Q: A tryptophan sits on a helix of the target, with arginines close by. What protein is this, and what is set against it?

A: The target is a SnoaL-like domain protein from Thermaceae, and the binder is a nanobody. Nothing here comes from an assay: structures and binding effects alike are computed.

Q: The target sequence is: MTRARYEAYIRRFNAQDLSVFEEFLWPEVRVLNGTLELLGREAMQAHYARIWRTFRETLEIERWVGDGEGVAVQMRAHFEALRDDPASPFGPVAAGERFEFEGLVLYRVQDGRFTEIRVAYNRFTHTDREGRKRELGIPH

The starting nanobody is: QVQLVESGGGLVQAEGSLRLSCLVSGDIGSVYLLGWYRQAPGKQREFVARISNRGTIYYADSVRGRFTISKDNSKKTLYLQMGSLQPEDTAVYYCRLLSEEVYWGQGTQVTVSS

How does it sit, numbering each chain sequentially?

A: The binder's CDR1 lies against the target's Leu18, Ser19, Ala49 and Trp52. CDR2 meets target residues from Gln16 to Glu22, and CDR3 follows the helix bearing Glu42, Gln45, Arg50 and Arg53. Each round makes one substitution in the baseline, the best design so far.

Q: The first round is S30R, in CDR1, where the serine has no steady target contact. Is it likely to hurt the interaction?

A: Yes, it is predicted to hurt badly, and the starting design stays. No reliable bound arrangement emerges, so there are no contacts to explain why. Perhaps the loop, as it stands, cannot accommodate the long side chain.

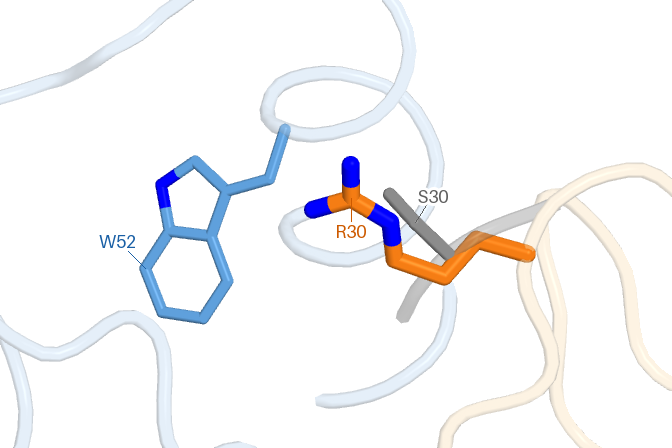
S30R near the target's Trp52, with the old side chain gray, the new one orange and target residues blue. The close-ups each come from a single predicted structure, whose polar contacts are dashed; the description keeps to bonds found in a majority of the models.

Q: The binder's Val31, also in CDR1, rests against the target's Leu18, Ala49 and Trp52. Estimate whether V31S improves, impairs or maintains binding.

A: It likely improves binding greatly and becomes the baseline. The serine keeps the Trp52 contact and hydrogen-bonds to the backbone of target Gln16. Binder Ser30 gains a backbone bond to Trp52 and binder Leu33 reaches target Glu22, though binder Leu98 leaves target Glu42. A small polar residue probably lets the loop settle closer.

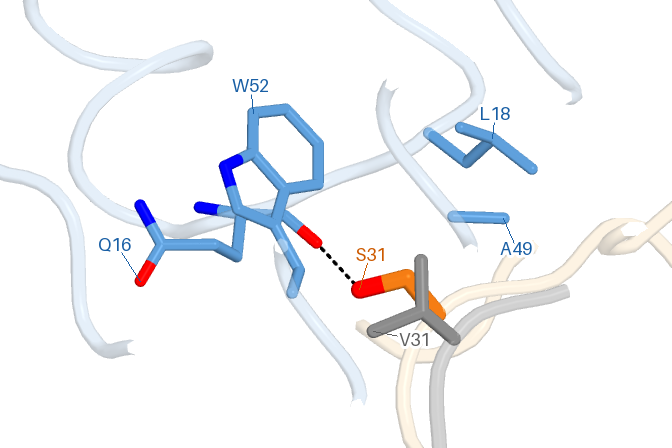
V31S with the target's Gln16, Leu18, Ala49 and Trp52.

Q: In CDR3, Glu100 touches the target's Ala49 and forms salt bridges with its Arg50 and Arg53. Is E100Y expected to keep, gain or lose binding?

A: It is expected to lose a great deal. Tyrosine lies against all three and hydrogen-bonds to Arg53, but both salt bridges disappear. A neutral ring seems a poor replacement for a negative charge beside these arginines.

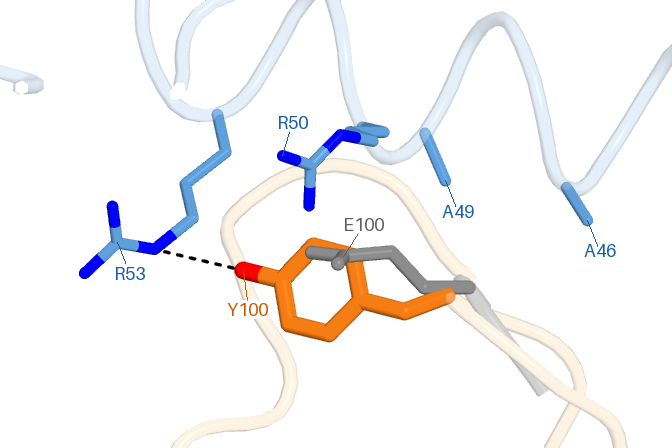
E100Y with the target's Ala46, Ala49, Arg50 and Arg53.

Q: CDR1's Gly29 only grazes the target's Arg53. How does G29Y change binding?

A: It erodes predicted binding. The ring settles against Arg53, but binder Asp27 loses its salt bridge to that arginine, and binder Ser30 shifts its backbone bond from target Trp52 to Ala49. The added bulk apparently disturbs better contacts than it supplies.

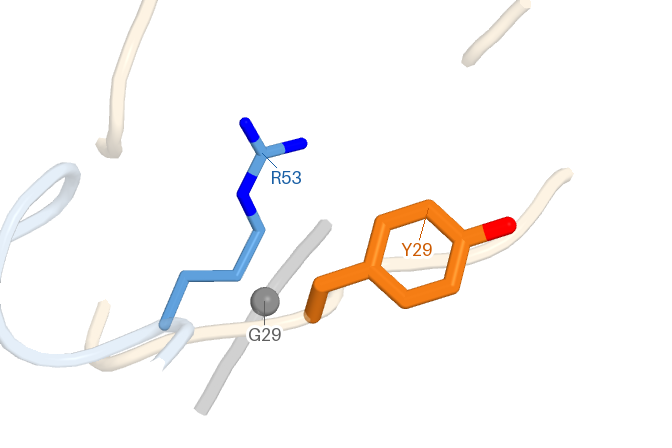
G29Y beside the target's Arg53.

Q: Now S30R on the Ser31 baseline, where binder Ser30 bonds to the backbone of target Trp52. Is it likely to be harmful?

A: No, it is likely beneficial and is carried forward. Arg30 hydrogen-bonds to the backbones of the target's Trp52 and Phe55 and lies along its Arg53 and Leu82. This same substitution fared badly beside Val31, so the smaller neighbour presumably positions the loop to use arginine's reach.

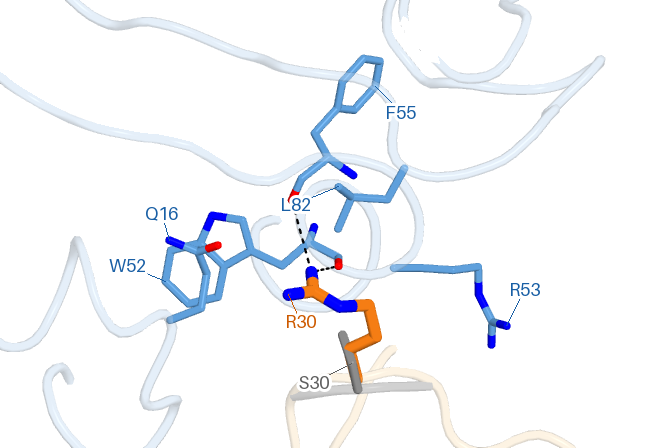
S30R with the target's Gln16, Trp52, Arg53, Phe55 and Leu82.

Q: Asp27 in CDR1 forms a salt bridge with the target's Arg53. Would D27T hurt the interaction?

A: Yes, it likely does, and Asp27 stays. Threonine makes no lasting contact, and binder Arg30 loses its bond to target Phe55. The charge pair may also steady this stretch of loop.

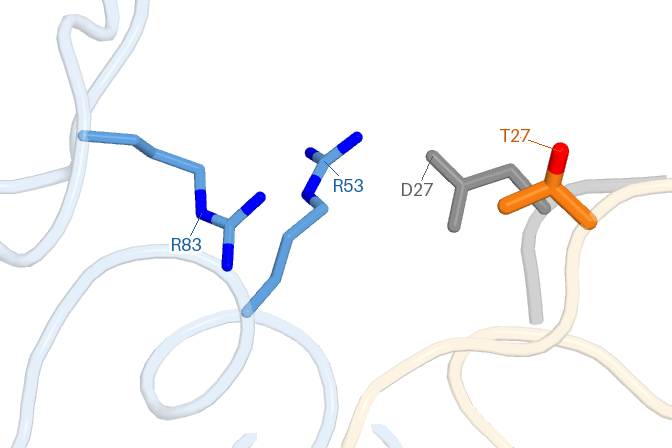
D27T with the target's Arg53 and Arg83.

Q: Binder Arg30 touches the target's Trp52, Arg53, Phe55 and Leu82. Does R30G improve, impair or maintain binding?

A: It likely impairs binding, so the arginine remains. Glycine holds none of those contacts, which supports the idea that the side chain itself contributes.

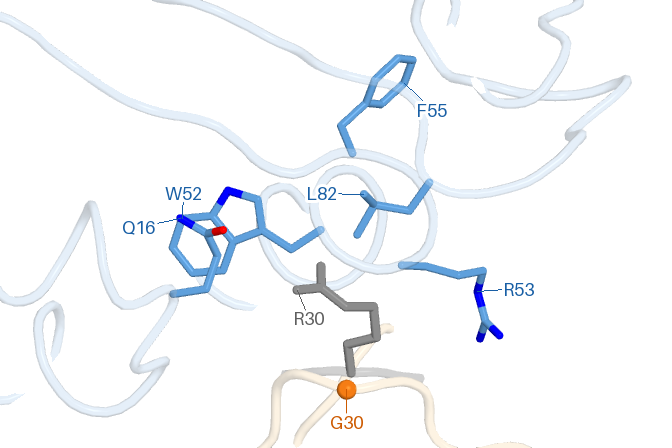
R30G with the target's Gln16, Trp52, Arg53, Phe55 and Leu82.

Q: Back to binder Gly29, at the fringe of target Arg53. Should G29E keep, gain or lose binding?

A: It is likely to lose heavily, and no dependable complex is predicted. A nearby opposite charge is evidently not enough. Since tyrosine also fares worse, the loop may need glycine's small size or backbone freedom.

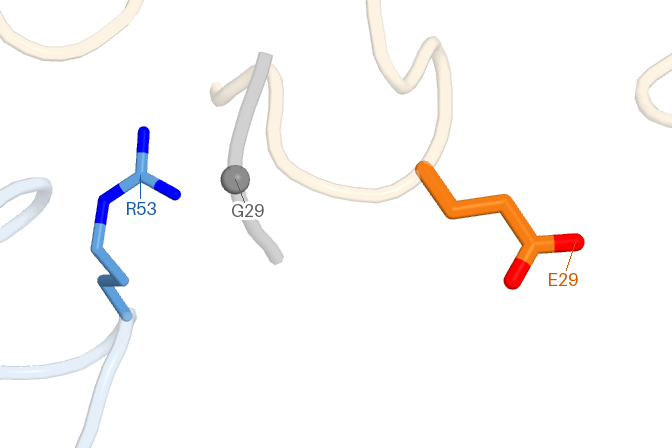
G29E, laid onto the baseline's pose, beside the target's Arg53.

Q: Leu33 in CDR1 nestles against the target's Leu18, Ser19 and Glu22. What does L33Y do to binding?

A: It sharply erodes predicted binding. Tyrosine touches Ser19 and target Gln45 but leaves Leu18 and Glu22, and the binder's Arg50 no longer packs against Glu22. New contacts from binder Ser31 and Thr56 do not compensate. The ring probably fits this space less well than leucine.

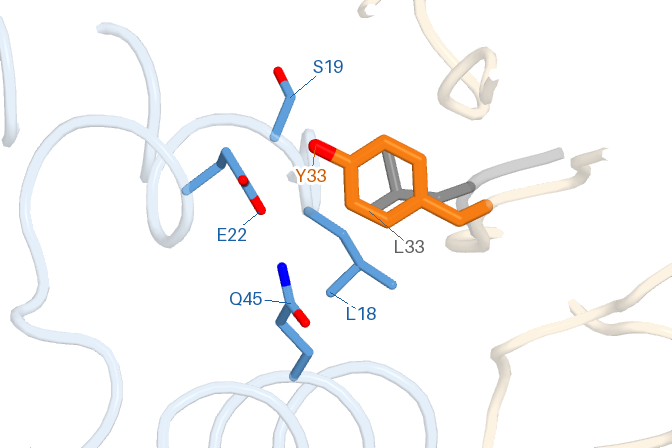
L33Y with the target's Leu18, Ser19, Glu22 and Gln45.

Q: CDR3's Leu98 leans on the target's Gln45. Is L98Y likely to be harmful?

A: No, it is likely neutral, and the baseline is unchanged. Tyrosine keeps Gln45 and adds packing and a backbone hydrogen bond with target Glu42, while binder Ser31 reaches target Leu18. However, binder Arg96 loses its salt bridge to Glu42 and binder Leu33 leaves target Glu22. Gains and losses seem to cancel.

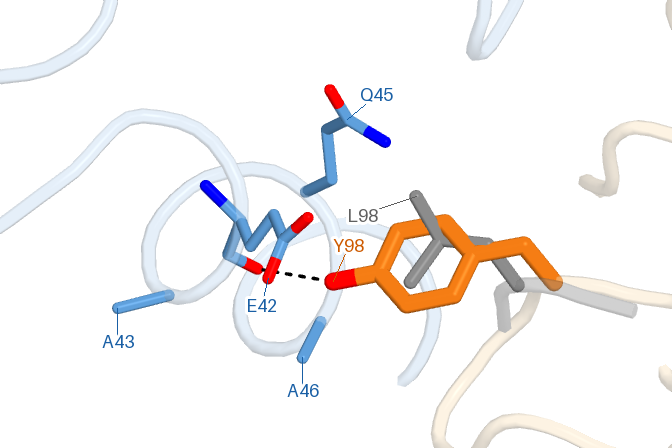
L98Y with the target's Glu42, Ala43, Gln45 and Ala46.

Q: Binder Glu100 still pairs with the target's Arg50 and Arg53 and touches Ala49. Is E100I likely to hurt?

A: Yes, severely, by prediction. Isoleucine keeps the packing against Ala49 and Arg50 but has no salt bridges. Aromatic and aliphatic replacements both fall far short, which points to the charge as what matters.

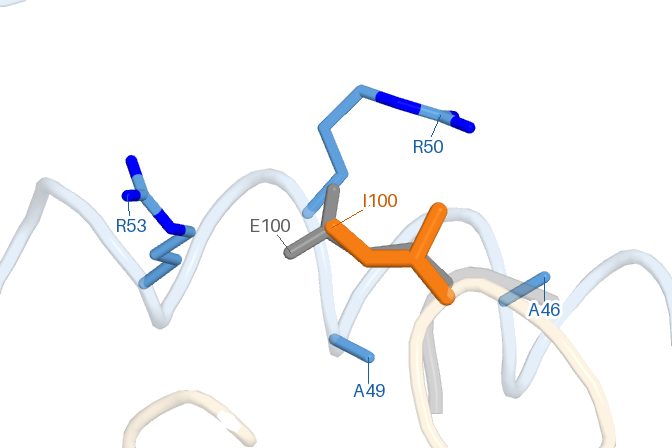
E100I with the target's Ala46, Ala49, Arg50 and Arg53.

Q: Tyr58 in CDR2 just brushes the target's Glu23. Estimate the effect of Y58F.

A: It likely maintains binding, and the baseline keeps tyrosine. Phenylalanine makes no steady contact, so the hydroxyl appears to contribute little at this edge of the site.

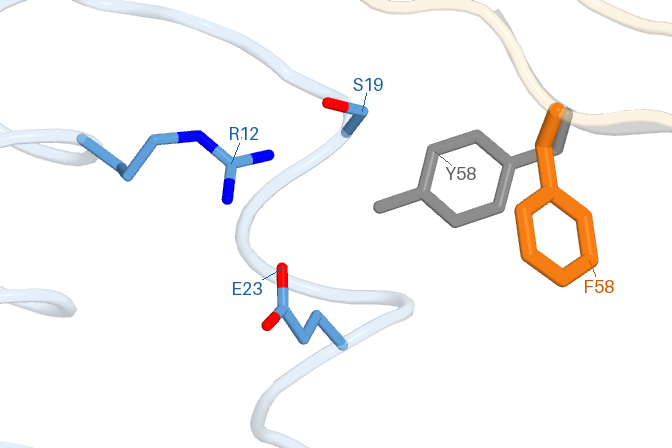
Y58F with the target's Arg12, Ser19 and Glu23.

Q: With binder Leu98 resting on target Gln45, is L98R expected to keep, gain or lose binding?

A: It is likely to gain, and it becomes the baseline. Arginine keeps Gln45, reaches target Leu18 and forms a salt bridge with target Glu42, without displacing that of binder Arg96. Binder Ser31 also meets Leu18, while binder Leu33 leaves target Glu22. The extra charge pair is the probable advantage over leucine and tyrosine.

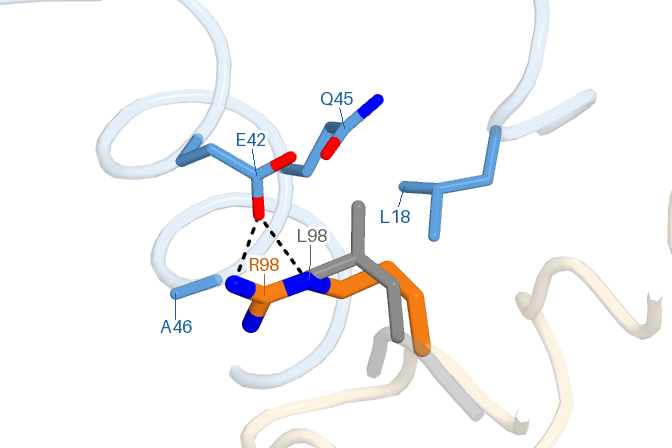
L98R with the target's Leu18, Glu42, Gln45 and Ala46.

Q: Binder Ser31 bonds to the backbone of target Gln16 and sits against Leu18 and Trp52. How does S31I change binding?

A: It erodes predicted binding drastically, leaving no credible docked arrangement. Like the original valine, isoleucine is branched and has no hydroxyl, so it probably crowds the spot while forfeiting the hydrogen bond.

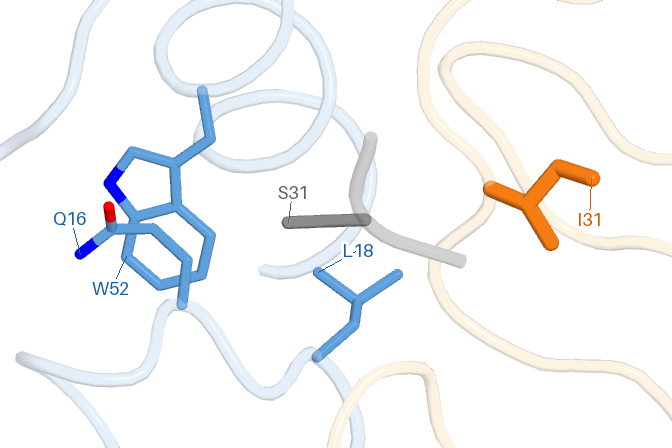
S31I, laid onto the baseline's pose, with the target's Gln16, Leu18 and Trp52.

Q: Binder Leu33 now contacts the target's Leu18 and Ser19. Is L33T likely to be harmful?

A: Yes, likely very harmful, and the binder finds no well-supported placement. Threonine may be too short and polar to cover Leu18. Taken with tyrosine, this suggests a need for a medium-sized hydrophobic side chain.

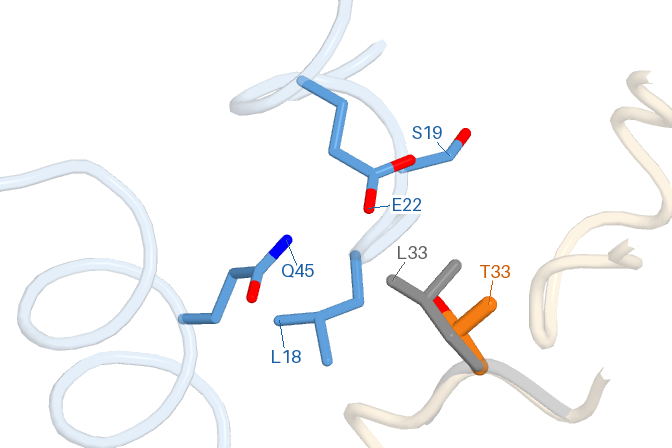
L33T, laid onto the baseline's pose, with the target's Leu18, Ser19, Glu22 and Gln45.

Q: Binder Arg98 pairs with the target's Glu42 and touches Leu18 and Gln45. Would R98H hurt the interaction?

A: Yes, it likely hurts, so Arg98 stays. Histidine touches Glu42 and hydrogen-bonds to Gln45, but loses the salt bridge and Leu18. Being shorter and mostly uncharged, it presumably cannot do arginine's job.

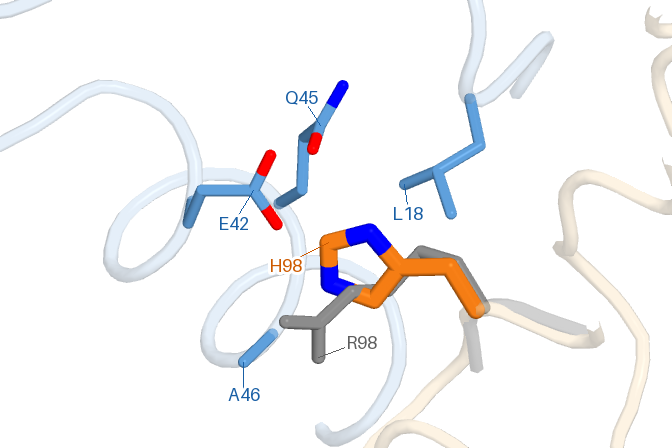
R98H with the target's Leu18, Glu42, Gln45 and Ala46.

Q: Ser99 in CDR3 skims the target's Gln45, Ala46 and Ala49. Does S99L improve, impair or maintain binding?

A: It likely impairs binding. Leucine engages them no better, while binder Arg30, Ser31 and Glu100 lose packing against target Arg53, Leu18 and Ala49, respectively. Arg30 also comes near the like-charged target Arg56. The larger residue may nudge the whole binder out of position.

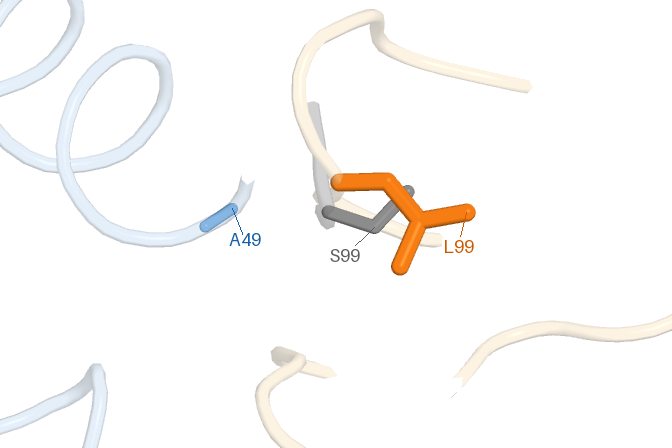
S99L beside the target's Ala49.

Q: Binder Ser31 retains its contacts with the target's Gln16, Leu18 and Trp52. Should S31N keep, gain or lose binding?

A: It is likely to lose a great deal. Asparagine preserves the Gln16 bond and Trp52 contact but leaves Leu18. Binder Asp27 and Arg30 both lose hold of target Arg53, and Arg30 loses its bond to Trp52. Polarity alone seems insufficient, and the residue probably must be small too.

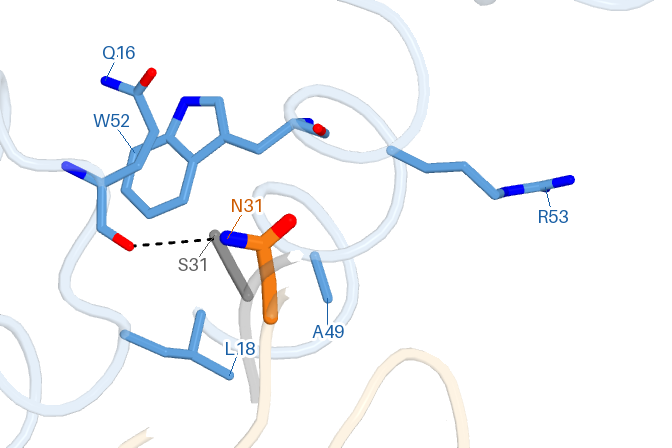
S31N with the target's Gln16, Leu18, Ala49, Trp52 and Arg53.

Q: Which design comes out best overall?

A: The one carrying V31S, S30R and L98R. It is predicted to bind far better than the start, with a confidently modelled interface.

Its sequence is: QVQLVESGGGLVQAEGSLRLSCLVSGDIGRSYLLGWYRQAPGKQREFVARISNRGTIYYADSVRGRFTISKDNSKKTLYLQMGSLQPEDTAVYYCRLRSEEVYWGQGTQVTVSS

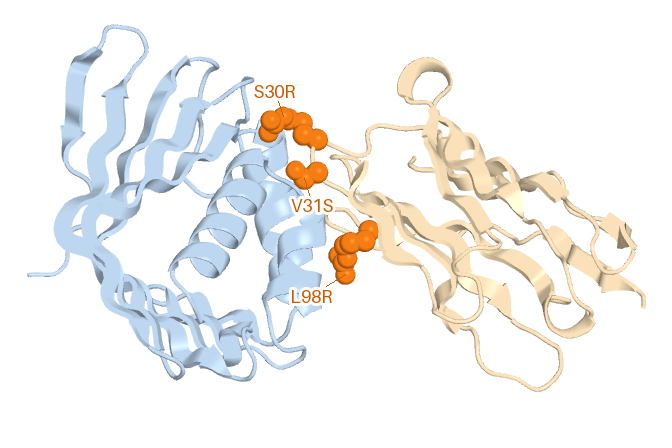
The whole final complex, with the target pale blue, the binder pale orange and side chains that differ from the start as orange spheres.

Q: What does this target want from a binder?

A: The predictions favor a closely fitted CDR1 backed by complementary charges. Binder position 31 suits serine, small enough to sit by target Trp52 while bonding to the Gln16 backbone. With that in place, arginine at 30 reaches the target backbone at Trp52 and Phe55. Position 29 does best as glycine, and 33 as leucine against target Leu18.

Acidic binder residues at 27 and 100 meet target Arg53, and arginines at 96 and 98 meet target Glu42. In CDR2, the binder's Ser52 and Thr56 bond to target Asp17, its Asn53 to the Gln16 and Leu18 backbones, and its Arg50 pairs with target Glu22, though no round probes these.

The predictions disfavor larger side chains at binder positions 29, 31 and 99, replacing the leucine at 33, and trading salt bridges for neutral contacts.